# Redesigning a minibinder's contacts with nitrogen regulatory protein P-II

Target, nitrogen regulatory protein P-II from Alphaproteobacteria: MKLITAVIKPSRLDAVLDAVTEAGASGLTVTEVRGYGRQKGKTEVYRGAEYAVKLLPKVKLEIAVPNDIVDAVINALAAVPLG

Starting binder, 70 residues: SLLKEIVEKLKKEGKPAQIDLNPDEDNPSPIRAIIDEDGKVKVYFITKDGIDFFEIEFDSLEEALEIANQ

Modelled complex:
């Protein structure tokens, strides 16, 4: 049993859930998080928003995968379009 | 398979490995594999905006190869 961790835009959640379920994932947990990355959440120019803009809402998935389907789940995740 | 390709590239090169999934784009989306000081292998994918990713860890290169060849 391997654990796959994914952190994604909330808009990708439904597509990712469908993909990993169809690939045969055993179970998963979903956690609402905030993330920082290269994109930095560019928004309106205004001092207080600059702090808020550095963190974006994301969803963290922890996906339990039997060893024999790890490859299938990785391929399914890589195929989900960028939102 | 992506896992087989990246893990075999890691074995062959003996250093961090990368495959670009959409190499013709301005910001390709790489899959990467590394081996750490403890011999654990991490495989991960990062989107072009650097925020969306997945990752998986294997206890060794041997385990990663075994799982990739299933």
């Amino acid at each position: 049993m391997k654990l796959i961790t994914a952190v994604i835009k909330p808009s990708r959640l439904d597509a990712v859930l469908d993909a990993v379920t169809e690939a045969g994932a055993s179970g998963l947990t979903v956690t609402e998080v905030r993330g920082y990355g290269r994109q930095k959440g560019k928004t309106e120019v205004y001092r207080g928003a600059e702090y808020a803009v550095k963190l974006l809402p994301k969803v963290k998935l922890e996906i339990a995968v039997p060893n024999d389907i790890v490859d299938a789940v990785i391929n399914a995740l890589a195929a989900v379009p960028l939102g | 398979s992506l896992l087989k390709e990246i893990v075999e590239k890691l074995k062959k090169e003996g250093k961090p490995a990368q495959i670009d999934l959409n190499p013709d784009e301005d910001n390709p989306s790489p899959i990467r594999a590394i081996i750490d000081e403890d011999g654990k292998v991490k495989v991960y994918f990062i989107t072009k905006d650097g925020i969306d990713f997945f990752e998986i860890e294997f206890d060794s290169l041997e385990e990663a190869l075994e799982i990739a060849n299933q």

No laboratory measurement stands behind what follows; the structures and the effects on binding are all computational predictions.

## Valine in place of Glu55

The first substitution puts valine in place of Glu55, in the binder's fourth strand. Glu55 pairs with the target's Thr5, backbone to backbone. Grafting valine onto the current lead, here the starting design, is predicted to leave its grip on the target essentially unchanged, so the lead stays as it is. Val55 keeps the same pairing with Thr5. Since the backbone makes this contact, the side chain is probably open to change.

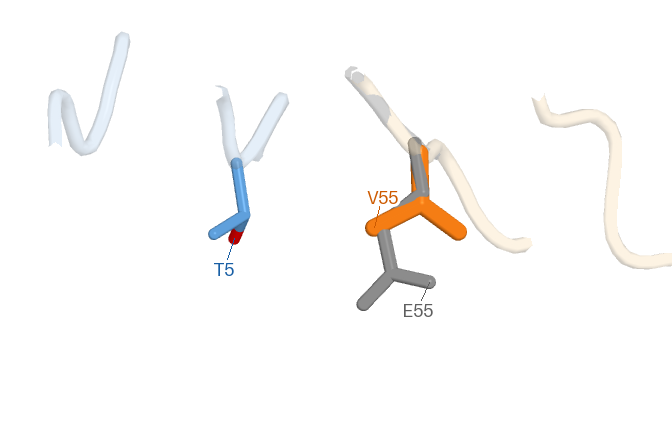
Valine in place of Glu55, with the old side chain in gray, the new one in orange and the target's Thr5 in blue. In every panel, a dashed line is a polar contact in that particular model; only those that persist from model to model count as bonds in the text.

## Leucine in place of Glu55 and proline in place of Phe58

This step changes two residues of the same strand. Glu55 again pairs with Thr5 through its backbone, while Phe58 packs against the target's Lys2. In terms of binding, the pair is predicted to be a large step backward from the current lead, and it is dropped. The model gives no trustworthy placement for the variant, so no new contacts can be read. Proline lacks the backbone N-H that strands use for pairing, which may be the trouble, though the two changes were not separated.

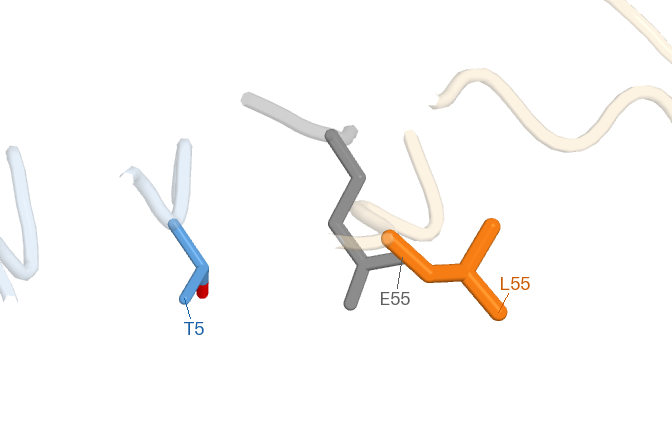
Leucine in place of Glu55, laid onto the earlier design's pose, near the target's Thr5.

## Lysine in place of Leu3

Leu3 sits in the binder's first helix and packs against the target's Asp71 and Ile74. The lysine variant's predicted grip on the target is far looser than before, and the current lead is kept. The binding pose is no longer predicted with confidence. A likely reason is that lysine puts a charge where leucine had offered a greasy surface to Ile74; the nearby Asp71 evidently does not make up for that.

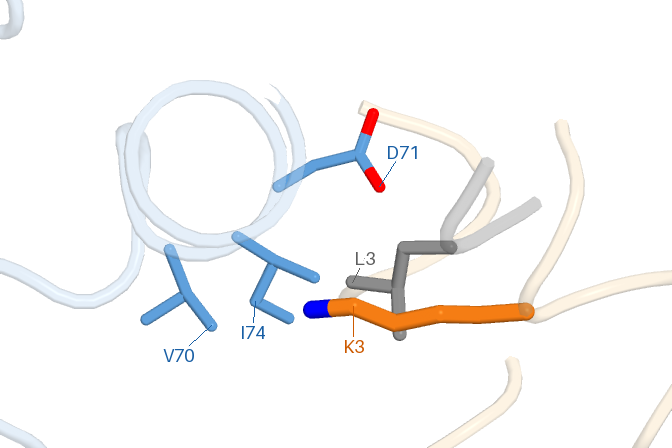
Lysine in place of Leu3, with the target's Val70, Asp71 and Ile74.

## Methionine in place of Leu2 and histidine in place of Leu3

Both substitutions fall at the start of helix 1. Leu2 makes only light contact with the target's Asp71, Asn75 and Ala78; its neighbor Leu3 packs against Asp71 and Ile74. Double variant against current lead: much weaker, by prediction, and not carried forward. Again the model cannot settle on a pose. Histidine is more polar than leucine and so probably suits Ile74 less well, but methionine's share of the loss is unknown.

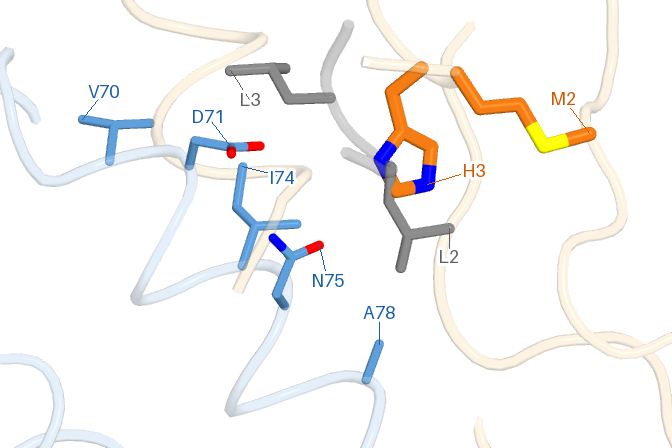
Methionine in place of Leu2 and histidine in place of Leu3, laid onto the earlier design's pose, near the target's Val70, Asp71, Ile74, Asn75 and Ala78.

## Valine in place of Phe58

Here Phe58 changes alone. Its ring lies against the target's Lys2 at the end of strand 4. The predicted ranking puts the valine variant far below the current lead, which stands. No dependable pose comes back. Valine is still hydrophobic, so greasiness alone seems not to be enough; the likely loss is the size and aromatic face of phenylalanine, which can cover a lysine side chain.

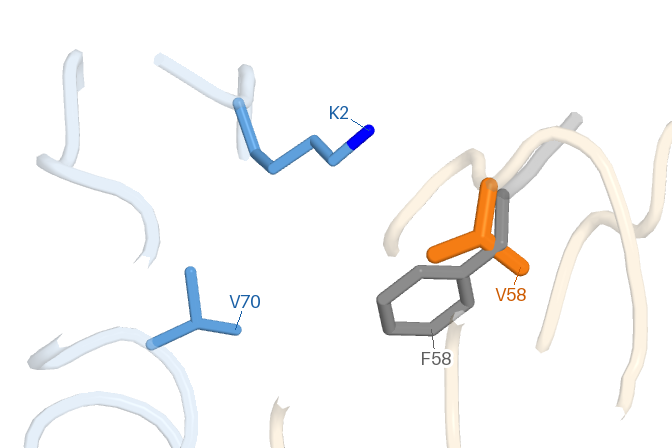
Valine in place of Phe58, with the target's Lys2 and Val70.

## Tyrosine in place of Asp49 and glutamine in place of Ile67

Asp49, in a loop, packs against the target's Gln39. Ile67, in the second helix, packs against the target's Lys2, Asn67 and Val70. Grafting both changes onto the current lead is predicted to loosen its grip on the target, and they are set aside. Tyr49 finds no steady partner. Gln67 gains a side-chain hydrogen bond to the backbone of the target's Asn67 and still packs on Asn67 and Val70, but loses Lys2. The binder's Glu57 also loses its backbone hydrogen bond to Lys2. Those losses may outweigh the gain, with neither substitution singled out.

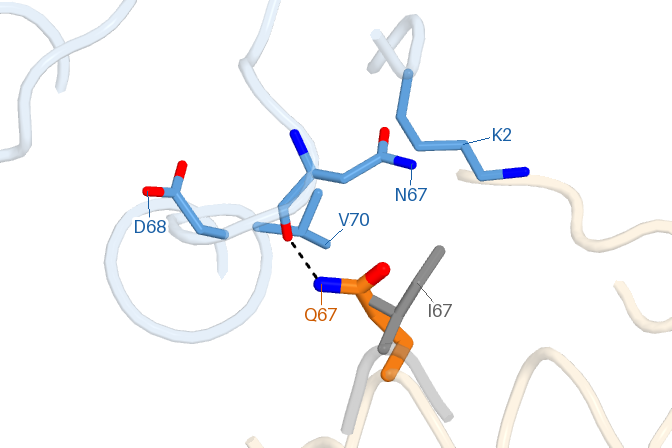
Glutamine in place of Ile67, with the target's Lys2, Asn67, Asp68 and Val70.

## Alanine in place of Ile67

The same helix position is now trimmed on its own, removing most of the side chain that packs on Lys2, Asn67 and Val70. In terms of binding, alanine is predicted to be neither a gain nor a loss relative to the current lead, which remains in place. Ala67 just grazes the target's Asp71. The lost packing would suggest a penalty, so the contacts do not explain the result; perhaps this edge of the interface contributes little.

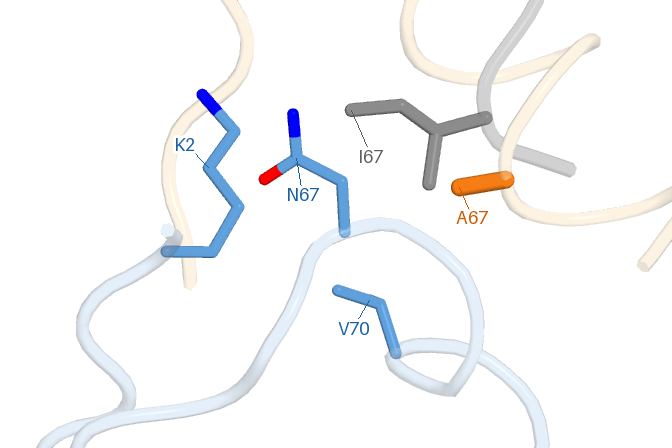
Alanine in place of Ile67, with the target's Lys2, Asn67 and Val70.

## Alanine in place of Asp52

Asp52 is a busy loop residue: it packs on the target's Ile8 and Lys9, hydrogen-bonds to the backbone of Lys9, and forms salt bridges with Arg12 and Lys58. The alanine variant's predicted grip is about as tight as before, and the lead does not change. Ala52 only brushes Val7, while the binder's Ile51 picks up packing on Val7 and Gly35, and Phe53 shifts its packing from Val7 to Ile8. Those new contacts may offset the lost charge pairs.

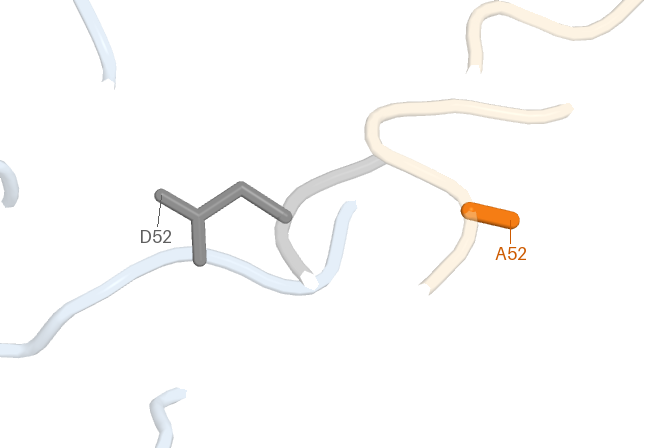
Alanine in place of Asp52, with the old binder laid onto the new pose and no target residue close enough to be drawn.

## Lysine in place of Thr47 and tyrosine in place of Ile56

Thr47, in strand 3, lightly touches the target's Arg12. Ile56, in strand 4, packs on Lys2, Ile4 and Val70. Double variant against current lead: far weaker, as modelled, so the lead is retained. The pose is lost to confident prediction. Lysine places a positive charge near Arg12, and tyrosine brings a bulkier, more polar side chain to a greasy spot; either could be responsible.

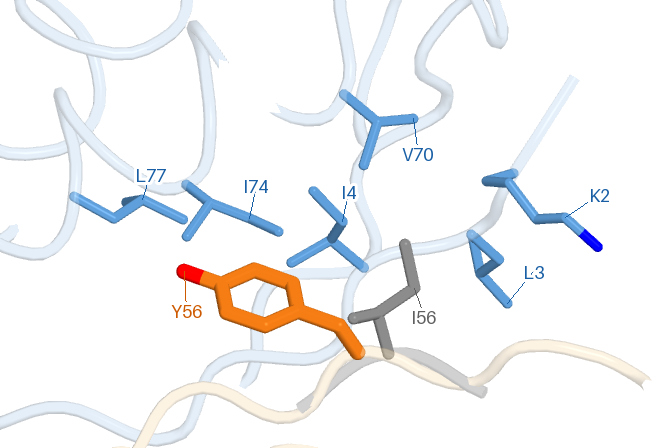
Tyrosine in place of Ile56, with the target's Lys2, Leu3, Ile4, Val70, Ile74 and Leu77.

## Isoleucine in place of Leu2 and leucine in place of Phe54

Leu2 touches Asp71, Asn75 and Ala78 lightly, whereas Phe54, in strand 4, packs on the target's Ala6, Ile74 and Leu77. The predicted ranking places this pair about level with the current lead, which is left as it was. Ile2 gains a backbone hydrogen bond to Asn75; Leu54 packs on Ile4 and Leu77; Glu57 loses its backbone bond to Lys2. Both replacements stay hydrophobic, which probably helps the surface tolerate them.

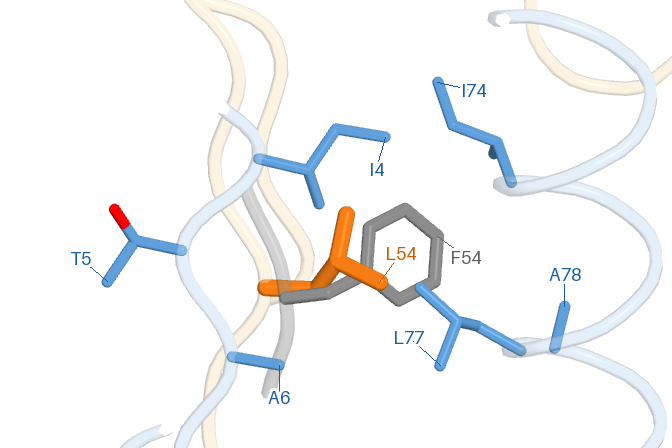
Leucine in place of Phe54, with the target's Ile4, Thr5, Ala6, Ile74, Leu77 and Ala78.

## Asparagine in place of Ile51

Ile51 lies in the loop before strand 4 and packs on the target's Gly37 and Lys58. Grafting asparagine onto the current lead is predicted to improve its grip on the target, and this variant becomes the new lead. Asn51 packs on Lys9 and hydrogen-bonds to Lys58 through both its backbone and its side chain, although Asp52 gives up its salt bridge with Lys58. A polar side chain probably suits this lysine-rich patch better than a greasy one.

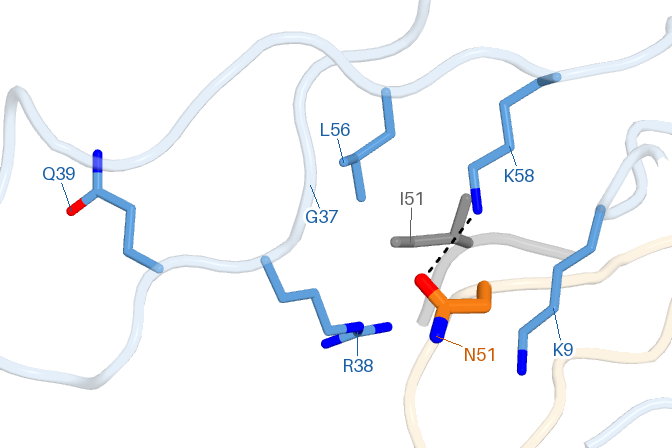
Asparagine in place of Ile51, with the target's Lys9, Gly37, Arg38, Gln39, Leu56 and Lys58.

## Lysine in place of Leu2 and leucine in place of Phe58

In the new lead, Leu2 makes a backbone hydrogen bond to Asn75, and Phe58 lightly touches Lys2 and Val70. In terms of binding, the pair is predicted to be a step backward from the current lead, and neither change is kept. Lys2 of the binder merely grazes Asp71 and Asn75, while Leu58 packs on the target's Lys2. Elsewhere, Leu21 reaches Ala78, Phe54 reaches Ile8 and Asp59 forms a salt bridge with the target's Lys2, but Glu57 loses its backbone bond there. Loss of the aromatic ring at 58 may again matter, though the pair leaves this open.

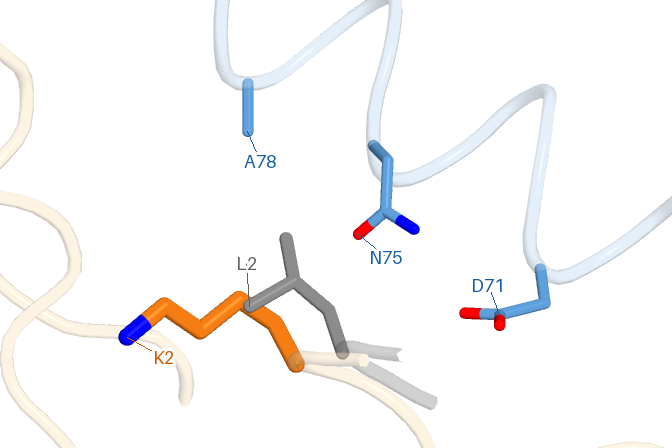
Lysine in place of Leu2, with the target's Asp71, Asn75 and Ala78.

## Asparagine in place of Asp59

Asp59, in the loop after strand 4, sits at the edge of the target's Lys2 without a firm contact. The asparagine variant's predicted grip is neither noticeably tighter nor looser, and the lead carries on unaltered. Asn59 touches Lys2 just as lightly. With no salt bridge in place beforehand, removing the charge probably costs little.

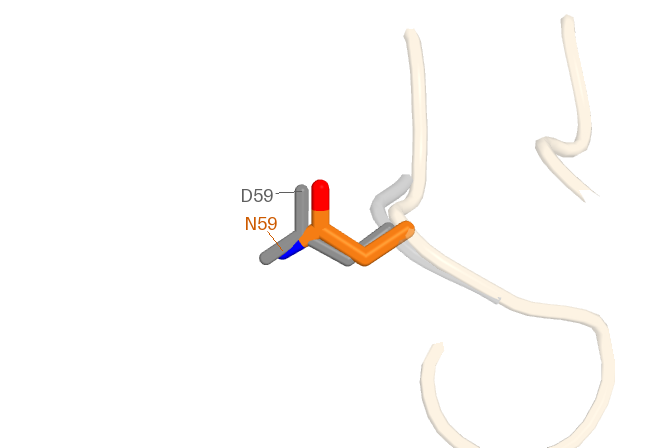
Asparagine in place of Asp59, with no target residue close enough to be drawn.

## Tryptophan in place of Phe58 and glutamate in place of Asp59

Phe58 and Asp59 both touch the target's Lys2 only lightly in the current lead. Double variant against current lead: much weaker, by prediction, and discarded. Trp58 packs on Lys2 and Ile74, and Glu59 has no steady contact. Asn27 gains a side-chain hydrogen bond to the backbone of Ala78, and Phe45 packs on Leu77, but Leu2 loses its backbone bond to Asn75 and Ile56 its packing on Val70. Tryptophan's extra bulk may disturb these neighbors, though glutamate could contribute.

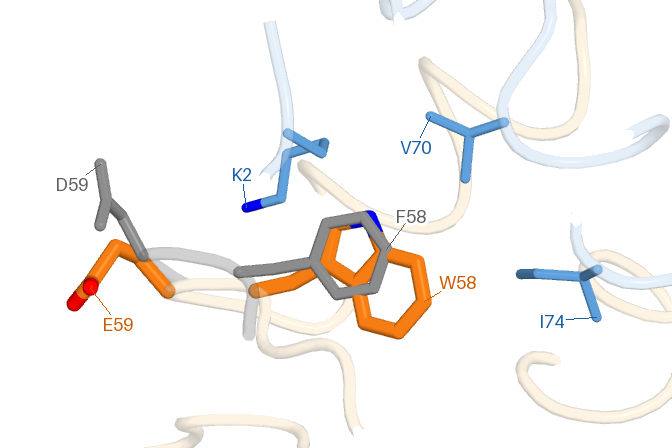
Tryptophan in place of Phe58 and glutamate in place of Asp59, with the target's Lys2, Val70 and Ile74.

## Leucine in place of Asp52 and arginine in place of Glu55

Asp52 packs on Ile8 and hydrogen-bonds to the backbone of Lys9; Glu55 pairs with Thr5 through its backbone. The predicted ranking lifts this pair above the current lead, and both changes are carried forward. Leu52 barely meets Val7. Arg55 keeps the backbone pairing and adds packing on Thr5. Asn51 now bonds through its side chain to the backbone of Arg38, Phe45 packs on Ile74 and Phe53 on Ile8, while Leu2 loses its bond to Asn75, Leu3 its packing on Asp71 and Thr47 its packing on Leu82. Arginine's longer side chain may help cover Thr5, but the gain belongs to the pair.

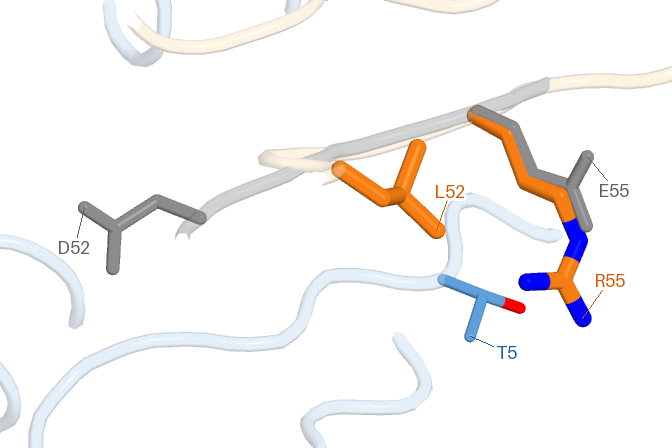
Leucine in place of Asp52 and arginine in place of Glu55, with the old binder laid onto the new pose, near the target's Thr5.

## Tyrosine in place of Phe53

Phe53 pairs with the target's Val7 backbone to backbone and packs on Ile8, Leu77 and Leu82. Grafting tyrosine onto the current lead is predicted to leave its grip about the same, so phenylalanine stays. Tyr53 keeps all these contacts and adds a side-chain hydrogen bond to the backbone of Leu77. The shared aromatic ring probably explains the tolerance; why the extra bond brings no gain is not evident.

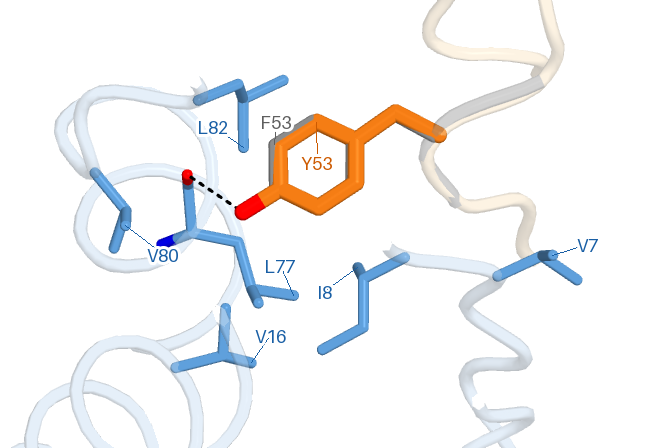
Tyrosine in place of Phe53, with the target's Val7, Ile8, Val16, Leu77, Val80 and Leu82.

## Tyrosine in place of Asn27 and glutamate in place of Lys48

Both residues are in loops, and neither has a steady contact with the target. In terms of binding, the pair is predicted to be a step backward from the current lead, and it goes no further. The new residues make no steady contacts either. Around them, Leu2 regains its backbone bond to Asn75 and Phe45 trades Ile74 for Ala78, but Asn51 loses its bond to Arg38 and Arg55 its packing on Thr5. Those indirect losses fit the result without showing which substitution causes them.

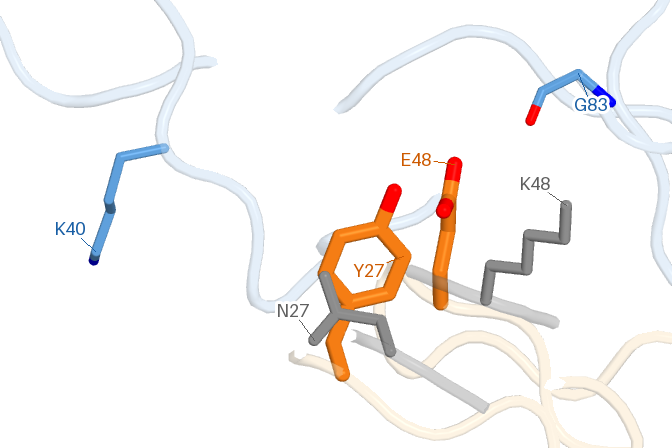
Tyrosine in place of Asn27 and glutamate in place of Lys48, with the target's Lys40 and Gly83.

## Methionine in place of Leu52

Leu52 barely touches the target's Val7. The methionine variant's predicted grip is looser than before, and leucine is retained. Met52 does pack on Leu82, and Glu57 recovers its backbone bond to Lys2. Against that, Asn51 loses its bond to the backbone of Arg38, Arg55 its packing on Thr5 and Asp59 its salt bridge with Lys2. Methionine's different shape may shift the loop, so that a new local contact comes at the expense of its neighbors.

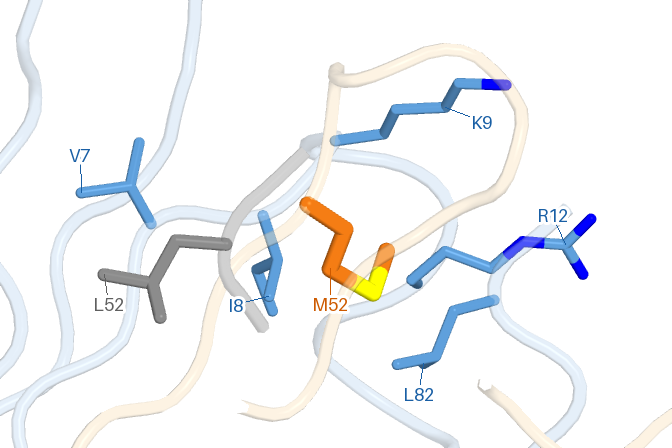
Methionine in place of Leu52, with the old binder laid onto the new pose, near the target's Val7, Ile8, Lys9, Arg12 and Leu82.

## The overall best design

The best design carries asparagine at 51, leucine at 52 and arginine at 55, and is predicted to bind far more strongly than the starting one.

Best binder: SLLKEIVEKLKKEGKPAQIDLNPDEDNPSPIRAIIDEDGKVKVYFITKDGNLFFRIEFDSLEEALEIANQ

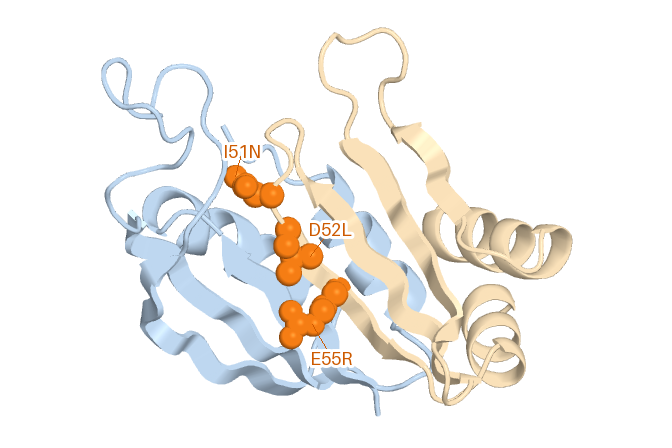
The whole complex, with the target in pale blue, the binder in pale orange and the side chains that differ from the start as orange spheres.

## What this target wants from a binder

The predictions favor a strand that pairs with the target's Thr5 and Val7 through its backbone, at binder positions 55 and 53, and sends hydrophobic side chains toward Ile4, Ala6, Ile74 and Leu77. Position 53 wants an aromatic ring, and phenylalanine and tyrosine serve about equally. Position 54 wants a hydrophobic residue. Position 56 is best left as isoleucine, although its one replacement was tested alongside another change. Position 55 is more permissive: valine is neutral, and arginine belongs to a favorable pair.

Phenylalanine is the safest choice at 58, beside the target's Lys2. Valine alone is heavily penalized, and proline, leucine and tryptophan all appear in losing pairs. Near the same lysine, acidic residues at 59 and 63 can form salt bridges, though asparagine at 59 was neutral when tested. Leucine at 3 should stay hydrophobic to meet Ile74; lysine there is strongly disfavored.

In the loop facing Lys9, Arg38 and Lys58, asparagine at 51 is the clearest single gain. Position 52 does not need its acidic charge, and leucine is preferred to methionine there. Position 67 tolerates alanine, so its packing seems less critical than it looks.

What to avoid, then, is charge at position 3, loss of the phenylalanine at 58, and the assumption that one more contact means tighter binding. Several variants gain a contact while their neighbors lose others, and their predicted binding stalls or falls.